The starting design is a 92-residue minibinder modelled against a fatty acyl-CoA reductase from spiders (Araneoidea), or possibly one domain of that enzyme.

Target sequence: MSSARVEDFYGGKSILLTGASGYLGVVLLESLLRGFPKIRSIYILLREKKGVKPESRKEPILKKEIFNKLKEKQPDVFDKVHVIPGDVALPRMGMSESNFLKLIEEVTVVFHVAASISFVKPLRFMLVSNAMGLDYVLDFCRQLKKLDVLVYTSTAYSNSNREKVIEEQIYRLPFPAQRFLDEIK

Starting design: RDEFDDAFEIERDDDGRLYARAYFDRDERRVRLAAELDSPNLGGGRRRRRVLIIADVDFRAGGDDPDRRLRLMRRVIDVILRLVFEAVRRRR

All structures and outcomes here are computed, and no statement about binding has been tested by experiment.

The binder's fourth strand pairs with the target through backbone hydrogen bonds, joining Val51, Ile53, Ala55 and Val57 to the target stretch from Asp148 to Ala156. The preceding binder loop reaches target residues Cys141 to Leu150. The binder's helix lays Ile77, Leu81, Val84, Phe85 and Val88 on a largely hydrophobic target surface that includes Phe9, Tyr10, Leu24 and Leu28. Each candidate is made from, and compared with, the best design so far, called the incumbent.

## Candidate 1

For E36Y/V57I/F59R/F85A, the prediction is that binding is up. On the binder's third strand, Glu36 has no lasting contact, whereas Tyr36 rests against target Pro174 and Phe175 and hydrogen bonds to the latter's backbone. Ile57 keeps the strand pairing and, being larger than valine, reaches target Leu24. Loop residue 59 trades target Thr155 for Phe119 and Tyr157 and gains backbone pairing with Ala156. In the helix, Ala85 retains target Val6 and Phe9 and exchanges Arg5 for Met1.

The binder also moves, and no single mutation can be credited. All four are carried forward in the new incumbent.

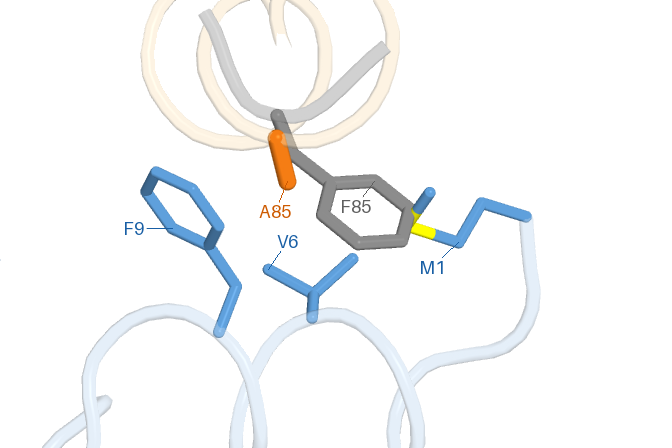
F85A near target Met1, Val6 and Phe9, with the old binder laid onto the new pose; in the close-ups, old side chains are gray, new ones orange and target residues blue. Here and below, any dashes link polar atoms that lie close in one sampled model; the text counts only contacts that most of the models share.

## Candidate 2

A55K is predicted to give a worse binder. Ala55, in the middle of the fourth strand, pairs with the backbone of target Tyr152 and Ser154 and sits against Thr153. Lys55 loses these contacts and only grazes Ser154 as the binder shifts. A long, charged side chain probably cannot fit where the strands lie so close, and the incumbent stands.

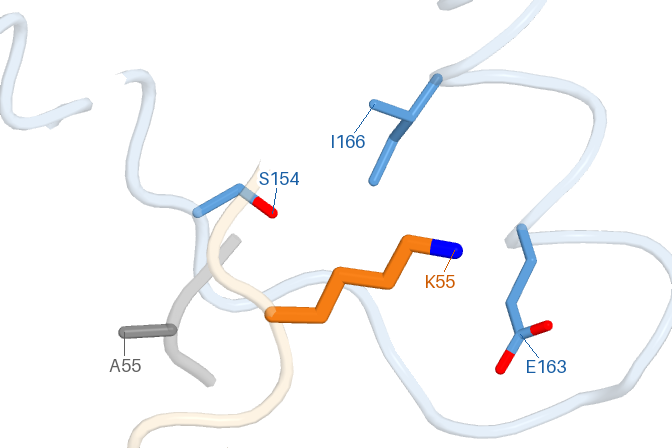
A55K with target Ser154, Glu163 and Ile166, the old binder laid onto the new pose.

## Candidate 3

Relative to the incumbent, R48H is likely neutral for binding. Loop residue Arg48 forms a salt bridge with target Asp148 and hydrogen bonds to the backbone of Lys146 and Leu147. The shorter, mostly uncharged histidine keeps only the bond to Leu147. This salt bridge therefore appears dispensable, although the mutation offers no gain and is not kept.

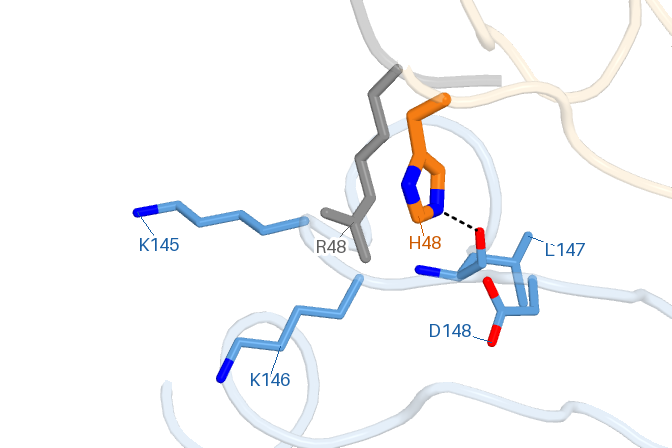
R48H beside target Lys145, Lys146, Leu147 and Asp148.

## Candidate 4

With D13P/R17G/Y19L/I54D, predicted binding goes down sharply. Little direct contact is at stake: binder Asp13 brushes target Pro176, Ile54 brushes Tyr152, and Arg17 and Tyr19 have no stable partner. None of the replacements engages the target, and the binder shifts, losing loop contacts with target Cys141, Arg142 and Leu150.

Aspartate is a poor strand former and may weaken the pairing strand, while proline and glycine could alter the binder's own loop. These effects cannot be separated, and the set is dropped.

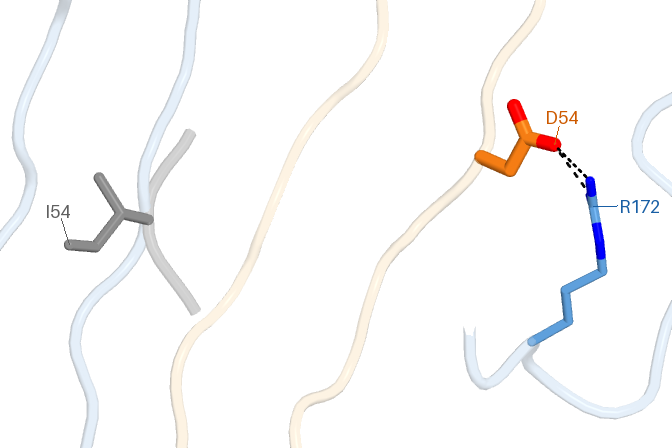
I54D with target Arg172, the old binder laid onto the new pose.

## Candidate 5

The computed call for R21H/Y23H/Y36I/I57R is a large fall in binding. On the binder's second strand, Arg21 only skims target Arg179, and Tyr23 and both histidines make no sustained contact. Ile36 gives up the tyrosine's hold on target Pro174 and Phe175. Arg57 loses both target Leu24 and the backbone pairing with Ser154 and Ala156.

Placing a charge at a hydrophobic strand position is a plausible cause, but it is not tested alone. The incumbent is unchanged.

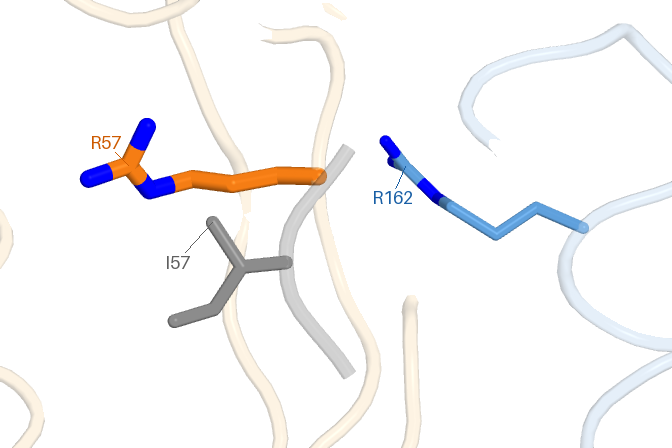
I57R with target Arg162, the old binder laid onto the new pose.

## Candidate 6

L42P is expected to make a poorer binder. Loop residue Leu42 lies against target Leu150, and proline does not replace that contact. The binder moves, and its Asn41 and Arg50 lose hydrogen bonds to target Arg142 and Cys141. Proline's shorter reach and restricted backbone may both unsettle the loop, so leucine stays.

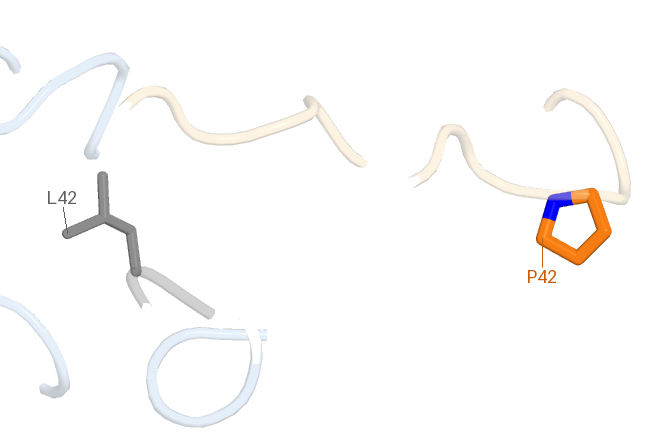
L42P, with the old binder laid onto the new pose and no target residue close enough to draw.

## Candidate 7

Y19H is likely to be neither beneficial nor detrimental to binding. Neither side chain at this second-strand position holds a contact with the target. The pose changes, bringing binder Tyr36 to target Glu167 and binder Asn41 and Leu52 to Ile170, but without a predicted benefit. The incumbent keeps Tyr19.

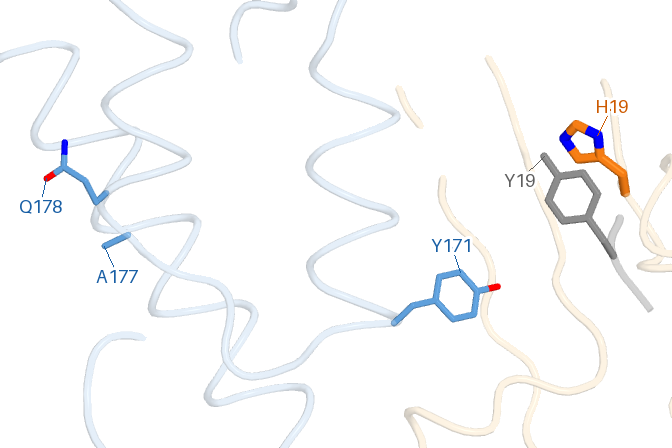
Y19H with target Tyr171, Ala177 and Gln178.

## Candidate 8

With L70S, modelled binding stays put. Leu70, early in the binder's helix, contacts target Val27, whereas the small, polar serine only grazes Tyr23. In the shifted pose, binder Ile57 leaves target Leu24 and binder Leu81 gains Leu28. The leucine's contact seems to be minor or readily offset, and the mutation is not adopted.

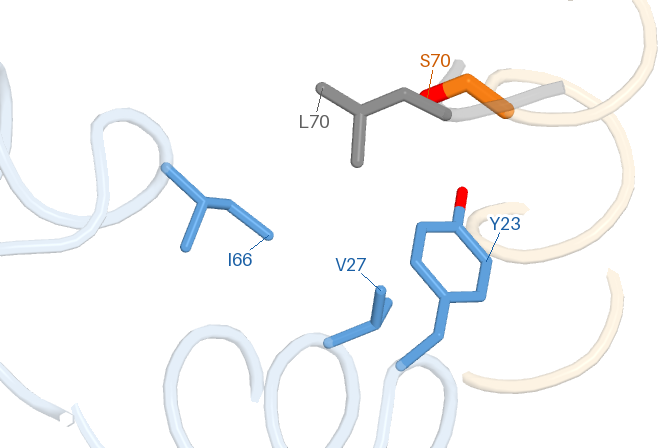
L70S near target Tyr23, Val27 and Ile66.

## Candidate 9

For L42Y/R50I/I53T/A85P, the prediction is that binding is down. In the binder's loop, Tyr42 loses target Leu150. Ile50 takes up that contact but lacks the arginine's hydrogen bonds to the backbone of Cys141 and Leu144. Thr53 abandons target Val149 and Val151 and pairs with Tyr152 and Ser154 instead of Leu150 and Tyr152. Pro85 keeps target Val6 and Phe9 but loses Met1, and may strain the helix.

Binder Val51 also advances along the target, so the strand appears to slip by two residues. No one mutation can be blamed, and none is retained.

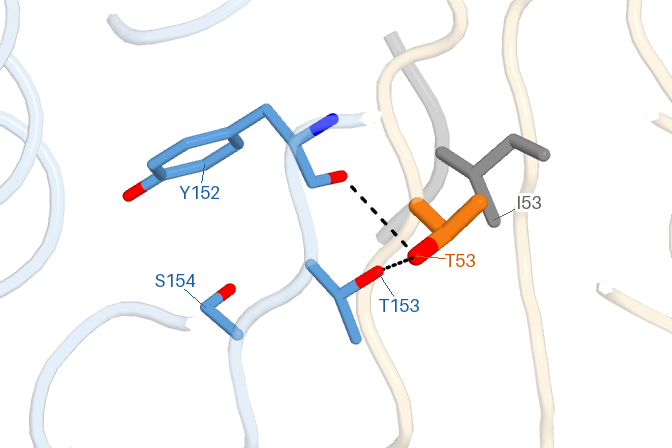
I53T against target Tyr152, Thr153 and Ser154, the old binder laid onto the new pose.

## Candidate 10

R89M probably gives a better binder, according to the prediction. Arg89, near the end of the binder's helix, touches target Met1 but sits close to the like charge of Arg5. Methionine keeps Met1 and adds Phe9, so the gain plausibly comes from replacing repulsion with hydrophobic packing.

The pose also adjusts, giving binder Arg21 a salt bridge with target Glu163 and binder Tyr36 a hydrogen bond to Glu167. This candidate becomes the incumbent.

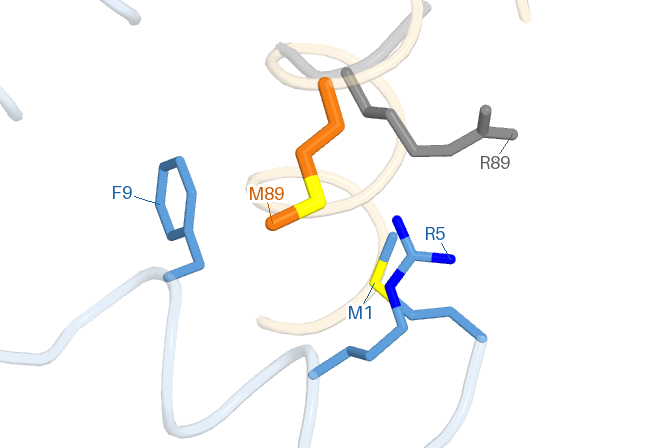
R89M with target Met1, Arg5 and Phe9.

## Candidate 11

Against the new incumbent, R74Q is predicted to be strongly detrimental to binding. Helix residue Arg74 forms a salt bridge with target Glu30, despite the nearby Arg34. Neutral glutamine makes only glancing contact with Val27 and Glu30, and binder Arg21 and Tyr36 lose their new bonds as the pose changes. The charge pair appears to be worth much more than any relief from repulsion, and Arg74 remains.

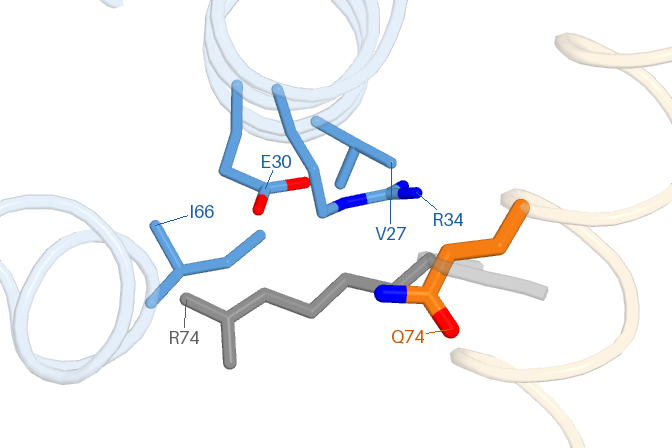
R74Q among target Val27, Glu30, Arg34 and Ile66.

## Candidate 12

With I77M, expected binding holds level. Both side chains at this helix position lie against target Leu24, Val27 and Leu28. Nearby, binder Leu81 gains target Leu28 and Ser31, while binder Leu70 loses Val27. The patch seems to accept either hydrophobic shape, and isoleucine is retained.

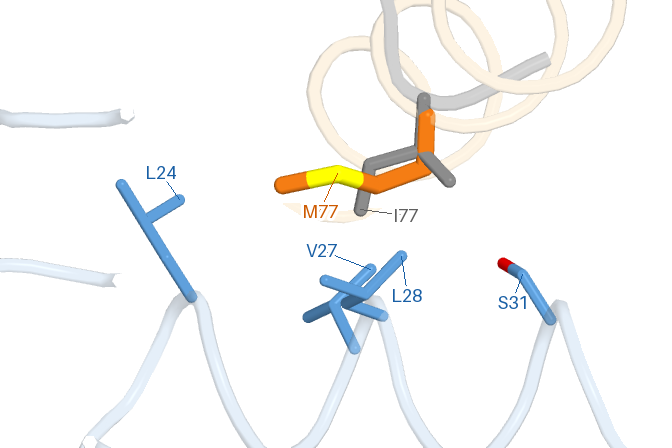
I77M against target Leu24, Val27, Leu28 and Ser31.

## Candidate 13

The computed call for D58E is that binding is down. Asp58 ends the binder's fourth strand, resting on target Tyr157 and Ser158 and hydrogen bonding to the Ser158 backbone. Glutamate has the same charge but only brushes this loop. Its extra methylene probably carries the carboxylate past the bonding position, and the mutation is discarded.

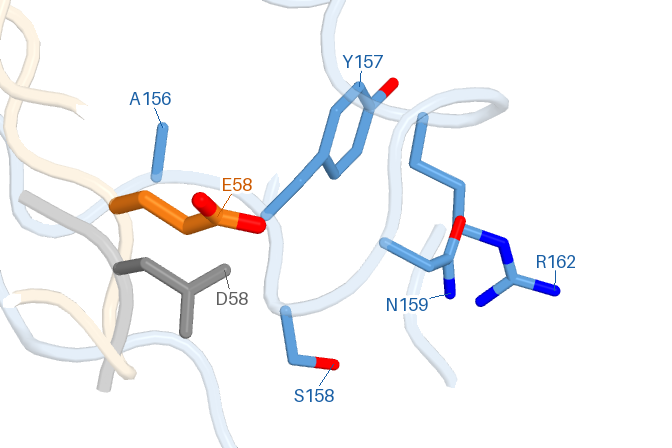
D58E with target Ala156, Tyr157, Ser158, Asn159 and Arg162.

## Candidate 14

R21K/L42F/I53L/L81A is predicted to give a much worse binder. Lys21 keeps the charge but not the arginine's salt bridges with target Glu163 and Glu167. Phe42 retains target Leu150 and swaps Cys141 for Leu138, while Leu53 reproduces the isoleucine's contacts. Ala81 still touches target Tyr10 and Phe36 but no longer reaches Leu32 or Phe111.

The underfilled hydrophobic site and the lost salt bridges are both reasonable explanations, though neither is isolated. The incumbent stands.

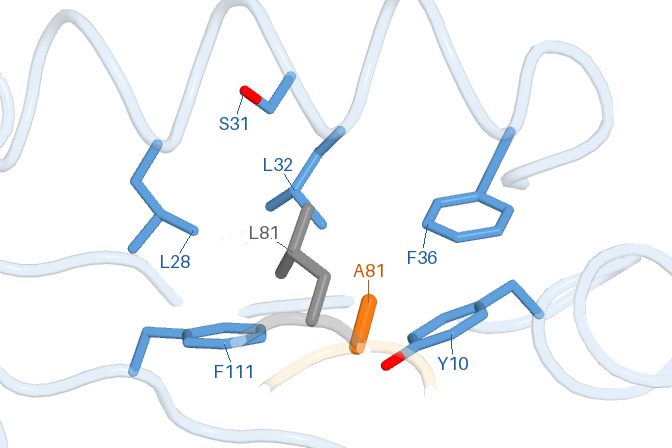
L81A with target Tyr10, Leu28, Ser31, Leu32, Phe36 and Phe111.

## Candidate 15

R60I is likely, relative to the incumbent, to be highly detrimental to binding. Loop residue Arg60 touches target Tyr157 in the starting design but has no persistent contact in the incumbent, and isoleucine makes none either. Binder Arg21, Tyr36 and Asn41 lose interactions with target Glu163, Tyr171 and Arg142, respectively. The local contacts do not explain so large a drop, and Arg60 is kept.

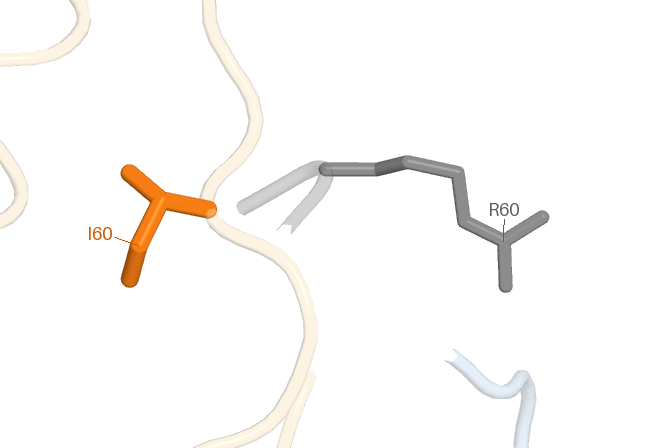
R60I, with the old binder laid onto the new pose and no target residue near enough to show.

## Candidate 16

With E86L, predicted binding goes down. Helix residue Glu86 lies against target Met1, whereas leucine contacts Glu183 instead. The binder shifts, and its Tyr36 and Asn41 lose hydrogen bonds to target Glu167 and Arg142. A hydrophobic side chain beside an acidic one may be a poor exchange, and the mutation is not kept.

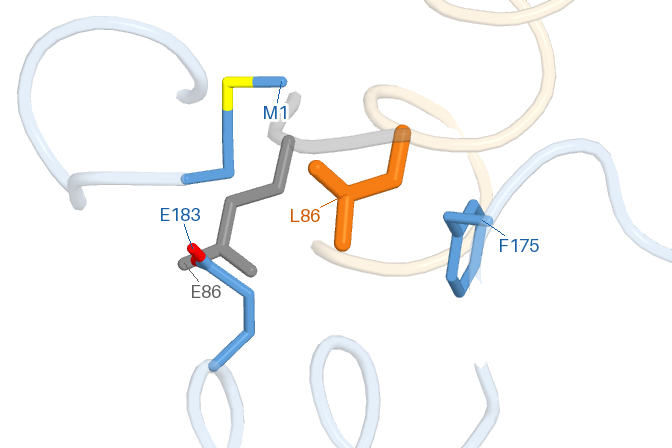
E86L with target Met1, Phe175 and Glu183.

## Final design

The best design overall is candidate 10, which carries E36Y/V57I/F59R/F85A/R89M. Its interface is modelled with confidence, and it is predicted to bind better than the starting design.

Final sequence: RDEFDDAFEIERDDDGRLYARAYFDRDERRVRLAAYLDSPNLGGGRRRRRVLIIADIDRRAGGDDPDRRLRLMRRVIDVILRLVAEAVMRRR

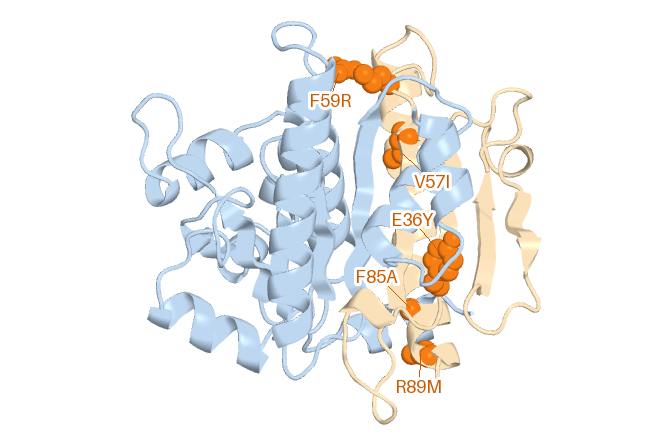
The final complex, with the target in pale blue, the binder in pale orange and side chains that differ from the start as orange spheres.

## What the target wants

The predictions favor a binder strand paired in register with target Asp148 to Ala156, with a small residue at binder position 55 and a short acid at 58. The best design also has hydrophobic side chains at 53, 54 and 57, tyrosine at 36 and arginine at 21 facing target Glu163 and Glu167, although these are changed only in combination.

On the binder's helix, the predictions favor arginine at 74 opposite target Glu30 and methionine rather than arginine at 89, beside target Arg5 and Phe9. Isoleucine or methionine serves at 77, and a large hydrophobic residue probably suits 81. Binder Leu42, Arg60 and Glu86 are best preserved, whereas positions 19, 48 and 70 tolerate the single mutations tried. The changes to avoid are long, charged side chains in the closely packed middle of the paired strand, proline at 42, and loss of the positive charge at 74.